# Mutations in an antibody Fv against a DUF732 domain-containing protein

The target is a DUF732 domain-containing protein from Pseudomonadota: MTLLRTSLLSTALLSAALSLSAHADSDAFKKLNYDDSRTALVLVELGGQCNVNAREQDDSWIQAALATNKGPISAATQALREDKPDKYMDALKHLQCPAQ

The starting Fv (chains H: and L:, each numbered sequentially; target residues have no prefix) is: VH: EVQLVESGGGLVQPGGSLRLSCAASGYTFSNSLMNWVRQAPGKGLEWVGMIDPSDGTTRYNQKFKDRFTISVDKSKNTLYLQMNSLRAEDTAVYYCARIDLDGPITPFDYWGQGTLVTVSS VL: DIQMTQSPSSLSASVGDRVTITCRASKTIYWFLAWYQQKPGKAPKLLIYSADSLQSGVPSRFSGSGSGTDFTLTISSLQPEDFATYYCQQDLFFSLTFGQGTKVEIK

Structure prediction before any mutation:
């Protein structure tokens, strides 16, 4: 499938945007581009499953989450681009909490 | 300075065909998702479909998938909508609209002026 | 499919009034909600993206709020040029879905 556009800048920008959410409004992730905003969404969902606030995690947690969940994150963002809500929910079920 | 200009609308008989064009300028065409949205007289907005100009991949509102085809000519920065087997209910103003993939605005930030398609006996 | 329901379908208000329009999504769309203004004979114009972010060039009397399923567009002091139809739209999924519109008429 060729619909998925992967941002090669994404890890540092995602980590910065989520970390800036320690500010009261938590709005920095809403300023991400099209694909990065959807990756940020999946990271927030992962945090919820892991009982952590992804917005308050450091860069090492974000990098571990992305590395551990490369397949499920790609599947989730692809499902959003394909308009497949059932595939999106299924991809979320395969998210794994990163090792600390 | 982003500009989207539709053309090709007009009067057509039921069963006929029509190709709409949308000339895009002022931005990098391949860094966008290009969309068609229509509006029947006195009615709301209805998404028709989209294309990613970088790889030609399309998505359609299922209502139109069998009759409408979206394509691009990257060398002309032009979006097309080929409409076949037209019906009276396809009478609408057709807009092209842009999603910028690079910036923070994820919905349609720019629209063309629209082109009217009238399907009438 | 995500259904977007706007309320009210129409309203009349006086210049200077505070106007509130609501939009409800049938499933969570998080913050992926846009508001458009459309005047007769014109293309829609983006007012708000990401639920509460004001598009460049849009007057500060417009504001958006909400997340998840319930969203609100507010015009703090209605002006004569705000007579228009307003649409909400989800952009989480590619099958982009619009609300049915809210027509705002000046008394």

All structures and binding effects described here are computed, and none has been measured.

## H:Pro104Leu + L:Ser50Pro

With H:Pro104Leu + L:Ser50Pro, the modelled interface deteriorates. Originally, H:Pro104 in CDR-H3 rests against target Lys31 and L:Ser50 in CDR-L2 against Lys30. The double mutant cannot be placed reliably, and neither mutation can be blamed individually. The starting Fv remains the working design.

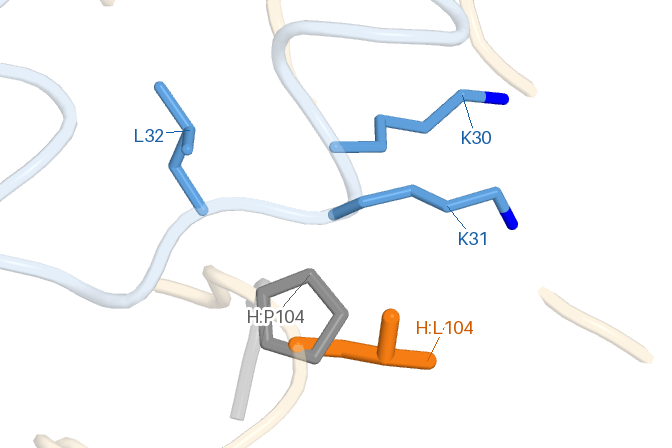
H:Pro104Leu beside Lys30, Lys31 and Leu32, with the old side chain gray, the new one orange and target residues blue. Throughout, dashed lines are the polar contacts of just the one model drawn; the discussion ignores those that don't recur across predictions.

## L:Tyr30Asp

L:Tyr30Asp scores about level with the working design and is not kept. The CDR-L1 tyrosine contacts Leu41 and Glu45 and hydrogen-bonds to the latter. Aspartate retains Leu41 but brings a negative charge near Glu45. A new contact between L:Leu92 and Leu41 may offset the expected repulsion.

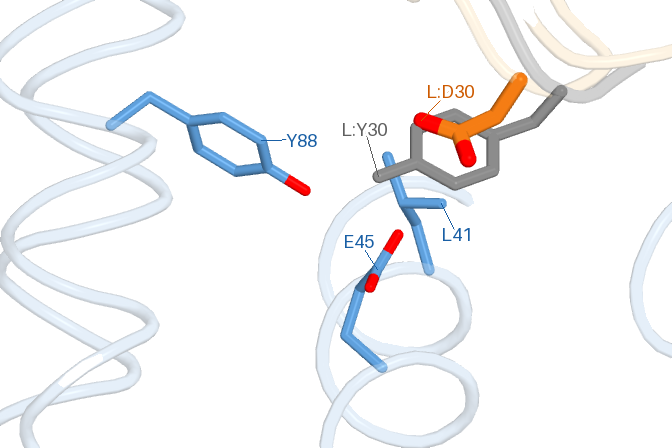
L:Tyr30Asp with target Leu41, Glu45 and Tyr88.

## H:Arg59Tyr + H:Leu101Val

The predicted effect of H:Arg59Tyr + H:Leu101Val is neutral. In CDR-H2, H:Arg59 lies against Glu82, whereas tyrosine meets Arg81. Valine preserves the leucine's contacts with Arg5 and Tyr34. The H:Asp52 salt bridge to Arg81 and the L:Trp31 contact with Phe29 disappear. Neither mutation is retained.

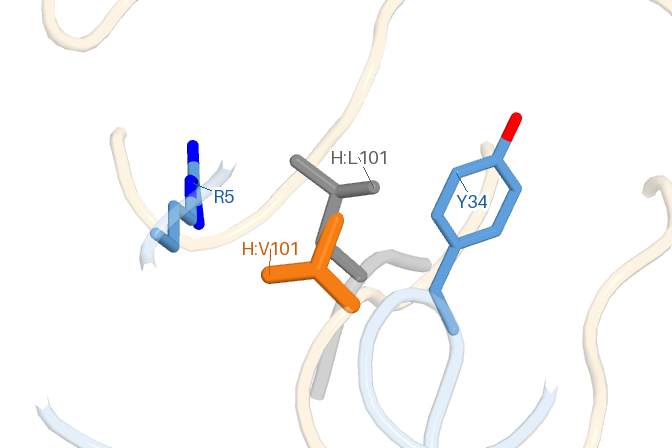
H:Leu101Val with target Arg5 and Tyr34.

## L:Leu92Phe

L:Leu92Phe scores far below the working design and is discarded. This CDR-L3 leucine makes a hydrophobic contact with Leu80. A larger, rigid ring may not fit there, although the mutant's placement is too uncertain to show a clash.

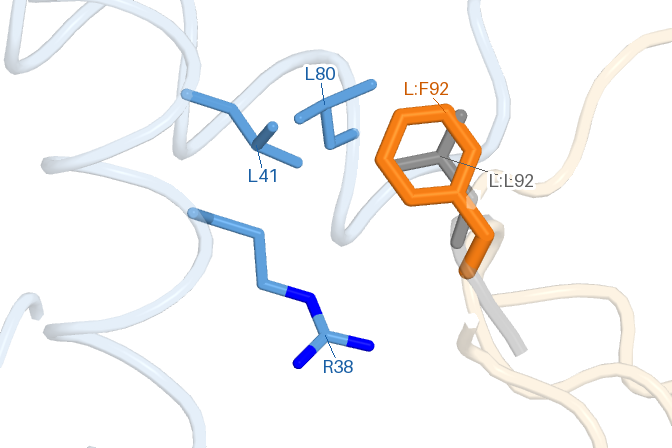
L:Leu92Phe among target Arg38, Leu41 and Leu80.

## H:Thr106Ile

For H:Thr106Ile the predicted effect is negative, so threonine stays. It sits in CDR-H3 against Tyr34, while the isoleucine design yields no dependable binding geometry. Either the added bulk or the missing hydroxyl could be responsible.

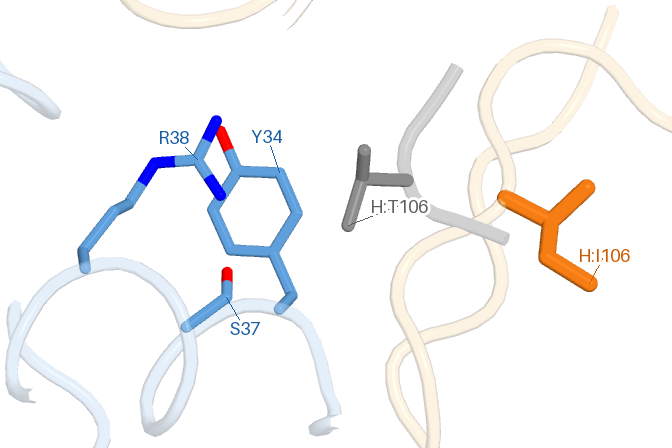
H:Thr106Ile overlaid on the working design's pose, with target Tyr34, Ser37 and Arg38.

## H:Thr57Val

H:Thr57Val makes no appreciable difference to the prediction and is set aside. The CDR-H2 threonine hydrogen-bonds to Thr2; valine, similar in shape but nonpolar, only grazes Thr2 and Leu3. The H:Asp52 salt bridge to Arg81 is also lost, suggesting that neither polar interaction is essential.

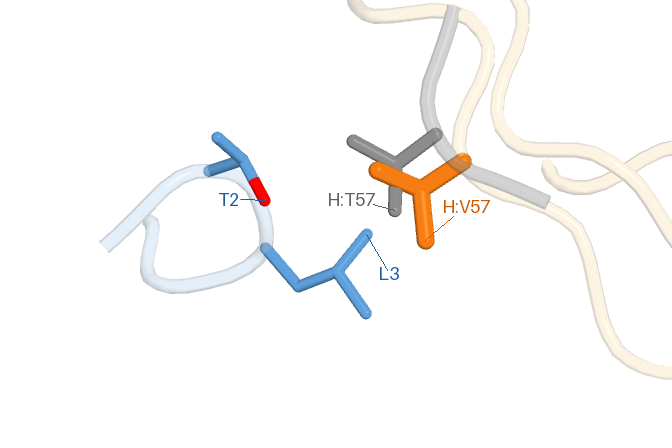
H:Thr57Val near target Thr2 and Leu3.

## L:Tyr30Met

The modelled interface deteriorates sharply with L:Tyr30Met, which is dropped. Tyrosine engages Leu41 and Glu45, but the methionine design has no trustworthy placement. Aspartate gives up the Glu45 hydrogen bond without a net penalty, so that bond alone cannot explain this result.

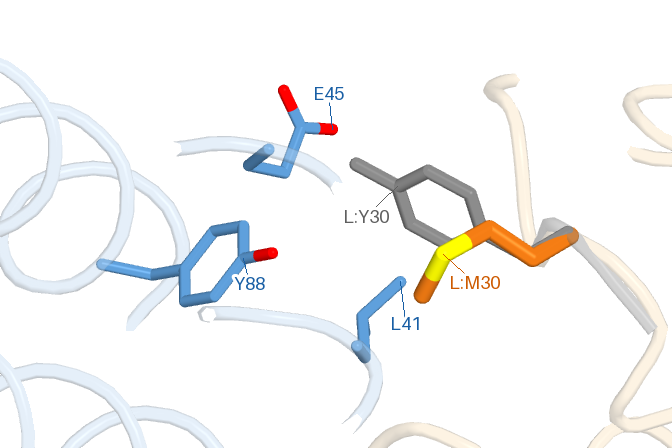
L:Tyr30Met overlaid on the working design's pose, with target Leu41, Glu45 and Tyr88.

## L:Phe93Val

L:Phe93Val has a large positive predicted effect and enters the working design. In CDR-L3, phenylalanine spans Leu80, Asp83 and Pro85, while valine touches only Asp83. Its neighbours gain, however: L:Leu92 forms a backbone hydrogen bond to Arg38, and L:Phe94 contacts Glu82 and bonds backbone to backbone with Arg81. The smaller side chain probably lets the loop settle closer. That appears to outweigh losing the H:Asp52–Arg81 salt bridge, the L:Tyr49–Lys31 hydrogen bond and L:Tyr30's packing against Glu45.

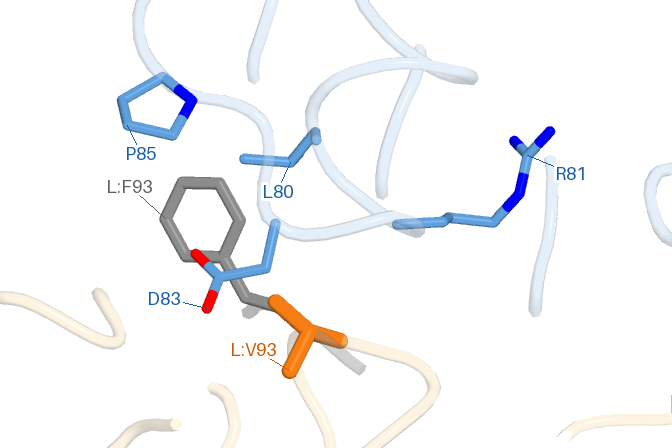
L:Phe93Val with target Leu80, Arg81, Asp83 and Pro85.

## H:Ile105Asp + L:Phe94Leu

With H:Ile105Asp + L:Phe94Leu, the modelled interface improves, and both are carried forward. The CDR-H3 isoleucine has no stable partner, whereas aspartate forms a salt bridge with Arg38, lies against Tyr34 and shares a main-chain hydrogen bond with Leu32. L:Asp91 also gains a salt bridge to Arg38. L:Leu94 still touches Arg81, but here loses the backbone bond to it and the phenylalanine's contacts with Leu3, Tyr34 and Glu82. Charge pairing around Arg38 is a plausible source of the gain, though neither mutation is tested alone.

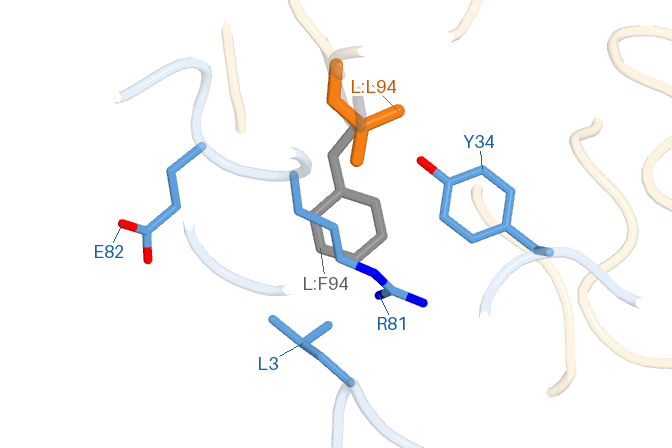
L:Phe94Leu with target Leu3, Tyr34, Arg81 and Glu82.

## H:Ile99Asn

H:Ile99Asn scores below the working design and is not adopted. The CDR-H3 isoleucine presses against Tyr34, which asparagine scarcely reaches. Although H:Leu33 picks up a contact with that tyrosine, a polar amide seems a poor replacement for hydrocarbon beside the ring.

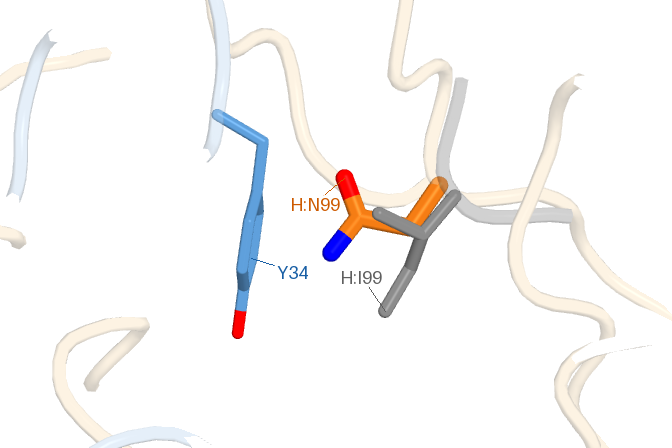
H:Ile99Asn beside target Tyr34.

## H:Ser54Gly

The prediction is essentially unchanged by H:Ser54Gly, and serine stays. It has no persistent target contact, and glycine only brushes Arg5, consistent with a peripheral position in CDR-H2.

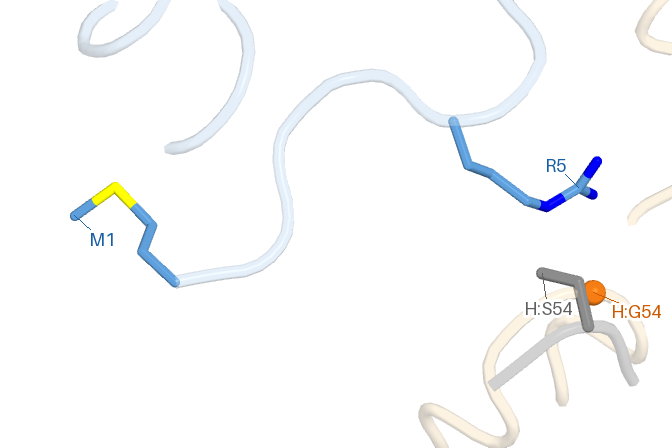
H:Ser54Gly near target Met1 and Arg5.

## L:Phe32Trp

L:Phe32Trp has a negative predicted effect and is left out. Either ring at this CDR-L1 position contacts Ser37, Arg38 and Leu41. Elsewhere, the L:Asp91–Arg38 salt bridge is lost, as are hydrogen bonds from L:Tyr30 to Glu45 and H:Arg59 to the Glu82 backbone. The bulkier indole may displace these partners, at a cost that a new L:Lys27–Asp83 salt bridge and L:Leu94–Arg81 backbone bond do not cover.

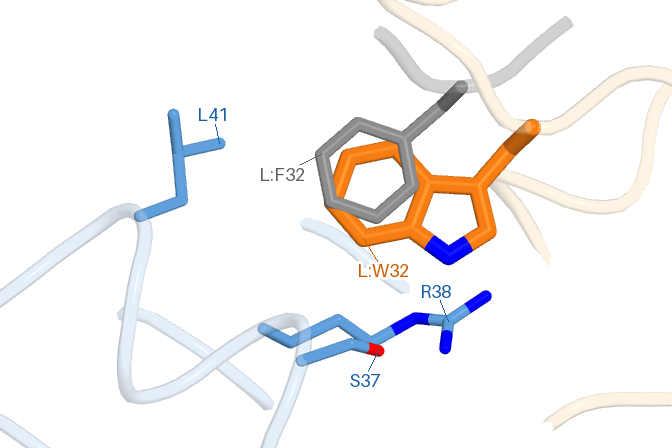
L:Phe32Trp with target Ser37, Arg38 and Leu41.

## L:Trp31Leu

With L:Trp31Leu, the design scores far below the working design, so tryptophan is retained. Its ring reaches from CDR-L1 to Phe29 and Leu41. Leucine instead meets Tyr34 in a shifted complex, where L:Phe32 leaves Leu41 and L:Tyr30 loses its bond to Glu45. The broad indole likely helps set the Fv's orientation.

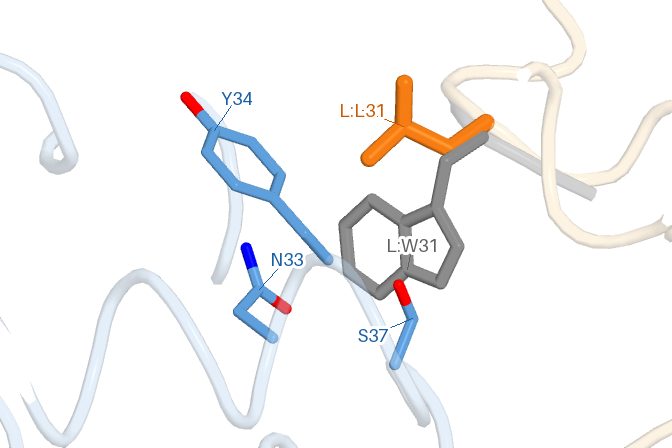
L:Trp31Leu with the previous binder overlaid on the new pose, near target Asn33, Tyr34 and Ser37.

## L:Ser53Gln

The modelled interface improves with L:Ser53Gln, which joins the working design. Serine in CDR-L2 touches only Lys30. Glutamine keeps that contact, extends to Asp27 and Lys31, and hydrogen-bonds to Asp27. Its longer reach and neutral amide appear to suit this patch of mixed charge.

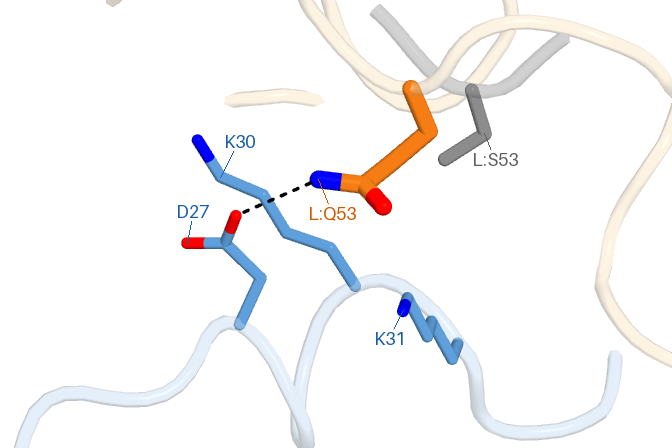
L:Ser53Gln with target Asp27, Lys30 and Lys31.

## H:Leu33Phe + L:Tyr30Asn

H:Leu33Phe + L:Tyr30Asn scores on a par with the working design and is not taken up. In CDR-H1, phenylalanine rests on Tyr34, which leucine only skims. L:Asn30 keeps Leu41 but gives up Glu45. L:Trp31 gains contact with Phe29, while the H:Asp52–Arg81 salt bridge is lost. The mutations may each be neutral or may cancel.

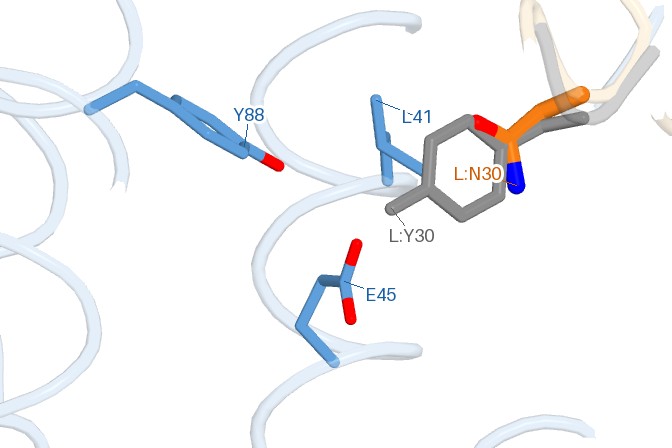
L:Tyr30Asn with target Leu41, Glu45 and Tyr88.

## H:Ile105Asp + L:Ser53Gln + L:Phe93Val + L:Phe94Leu

The best design overall carries these mutations, scores far above the starting Fv and has a confidently predicted interface.

Its sequence is: VH: EVQLVESGGGLVQPGGSLRLSCAASGYTFSNSLMNWVRQAPGKGLEWVGMIDPSDGTTRYNQKFKDRFTISVDKSKNTLYLQMNSLRAEDTAVYYCARIDLDGPDTPFDYWGQGTLVTVSS VL: DIQMTQSPSSLSASVGDRVTITCRASKTIYWFLAWYQQKPGKAPKLLIYSADQLQSGVPSRFSGSGSGTDFTLTISSLQPEDFATYYCQQDLVLSLTFGQGTKVEIK

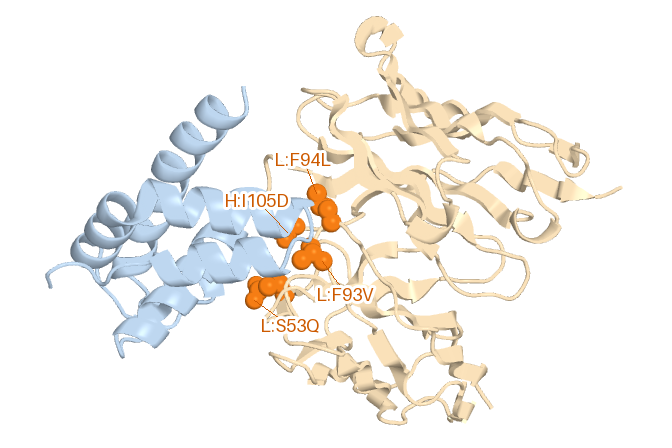
The whole final complex, with the target pale blue, the binder pale orange and side chains that differ from the start as orange spheres.

The predictions favor a binder that covers Tyr34 and Leu41 with hydrophobic side chains and meets Arg38 with acidic ones. Tyr34 is served by aliphatic H:Ile99 and H:Leu101, Leu41 by aromatic L:Trp31 and L:Phe32, and Arg38 by L:Asp91 and H:Asp105, the latter tested only together with L:Leu94. Along Leu80 to Asp83, they prefer modest aliphatic residues, leucine at L:92 and especially valine at L:93. Near Asp27, Lys30 and Lys31, they reward a long, neutral hydrogen-bonding side chain at L:53.

The predictions argue against extra bulk at L:32 and L:92, leucine at L:31, asparagine at H:99, isoleucine at H:106, and the pair H:Pro104Leu + L:Ser50Pro. L:30 accepts tyrosine or short polar residues but not methionine, and the mutations tried in CDR-H2 bring no predicted gain.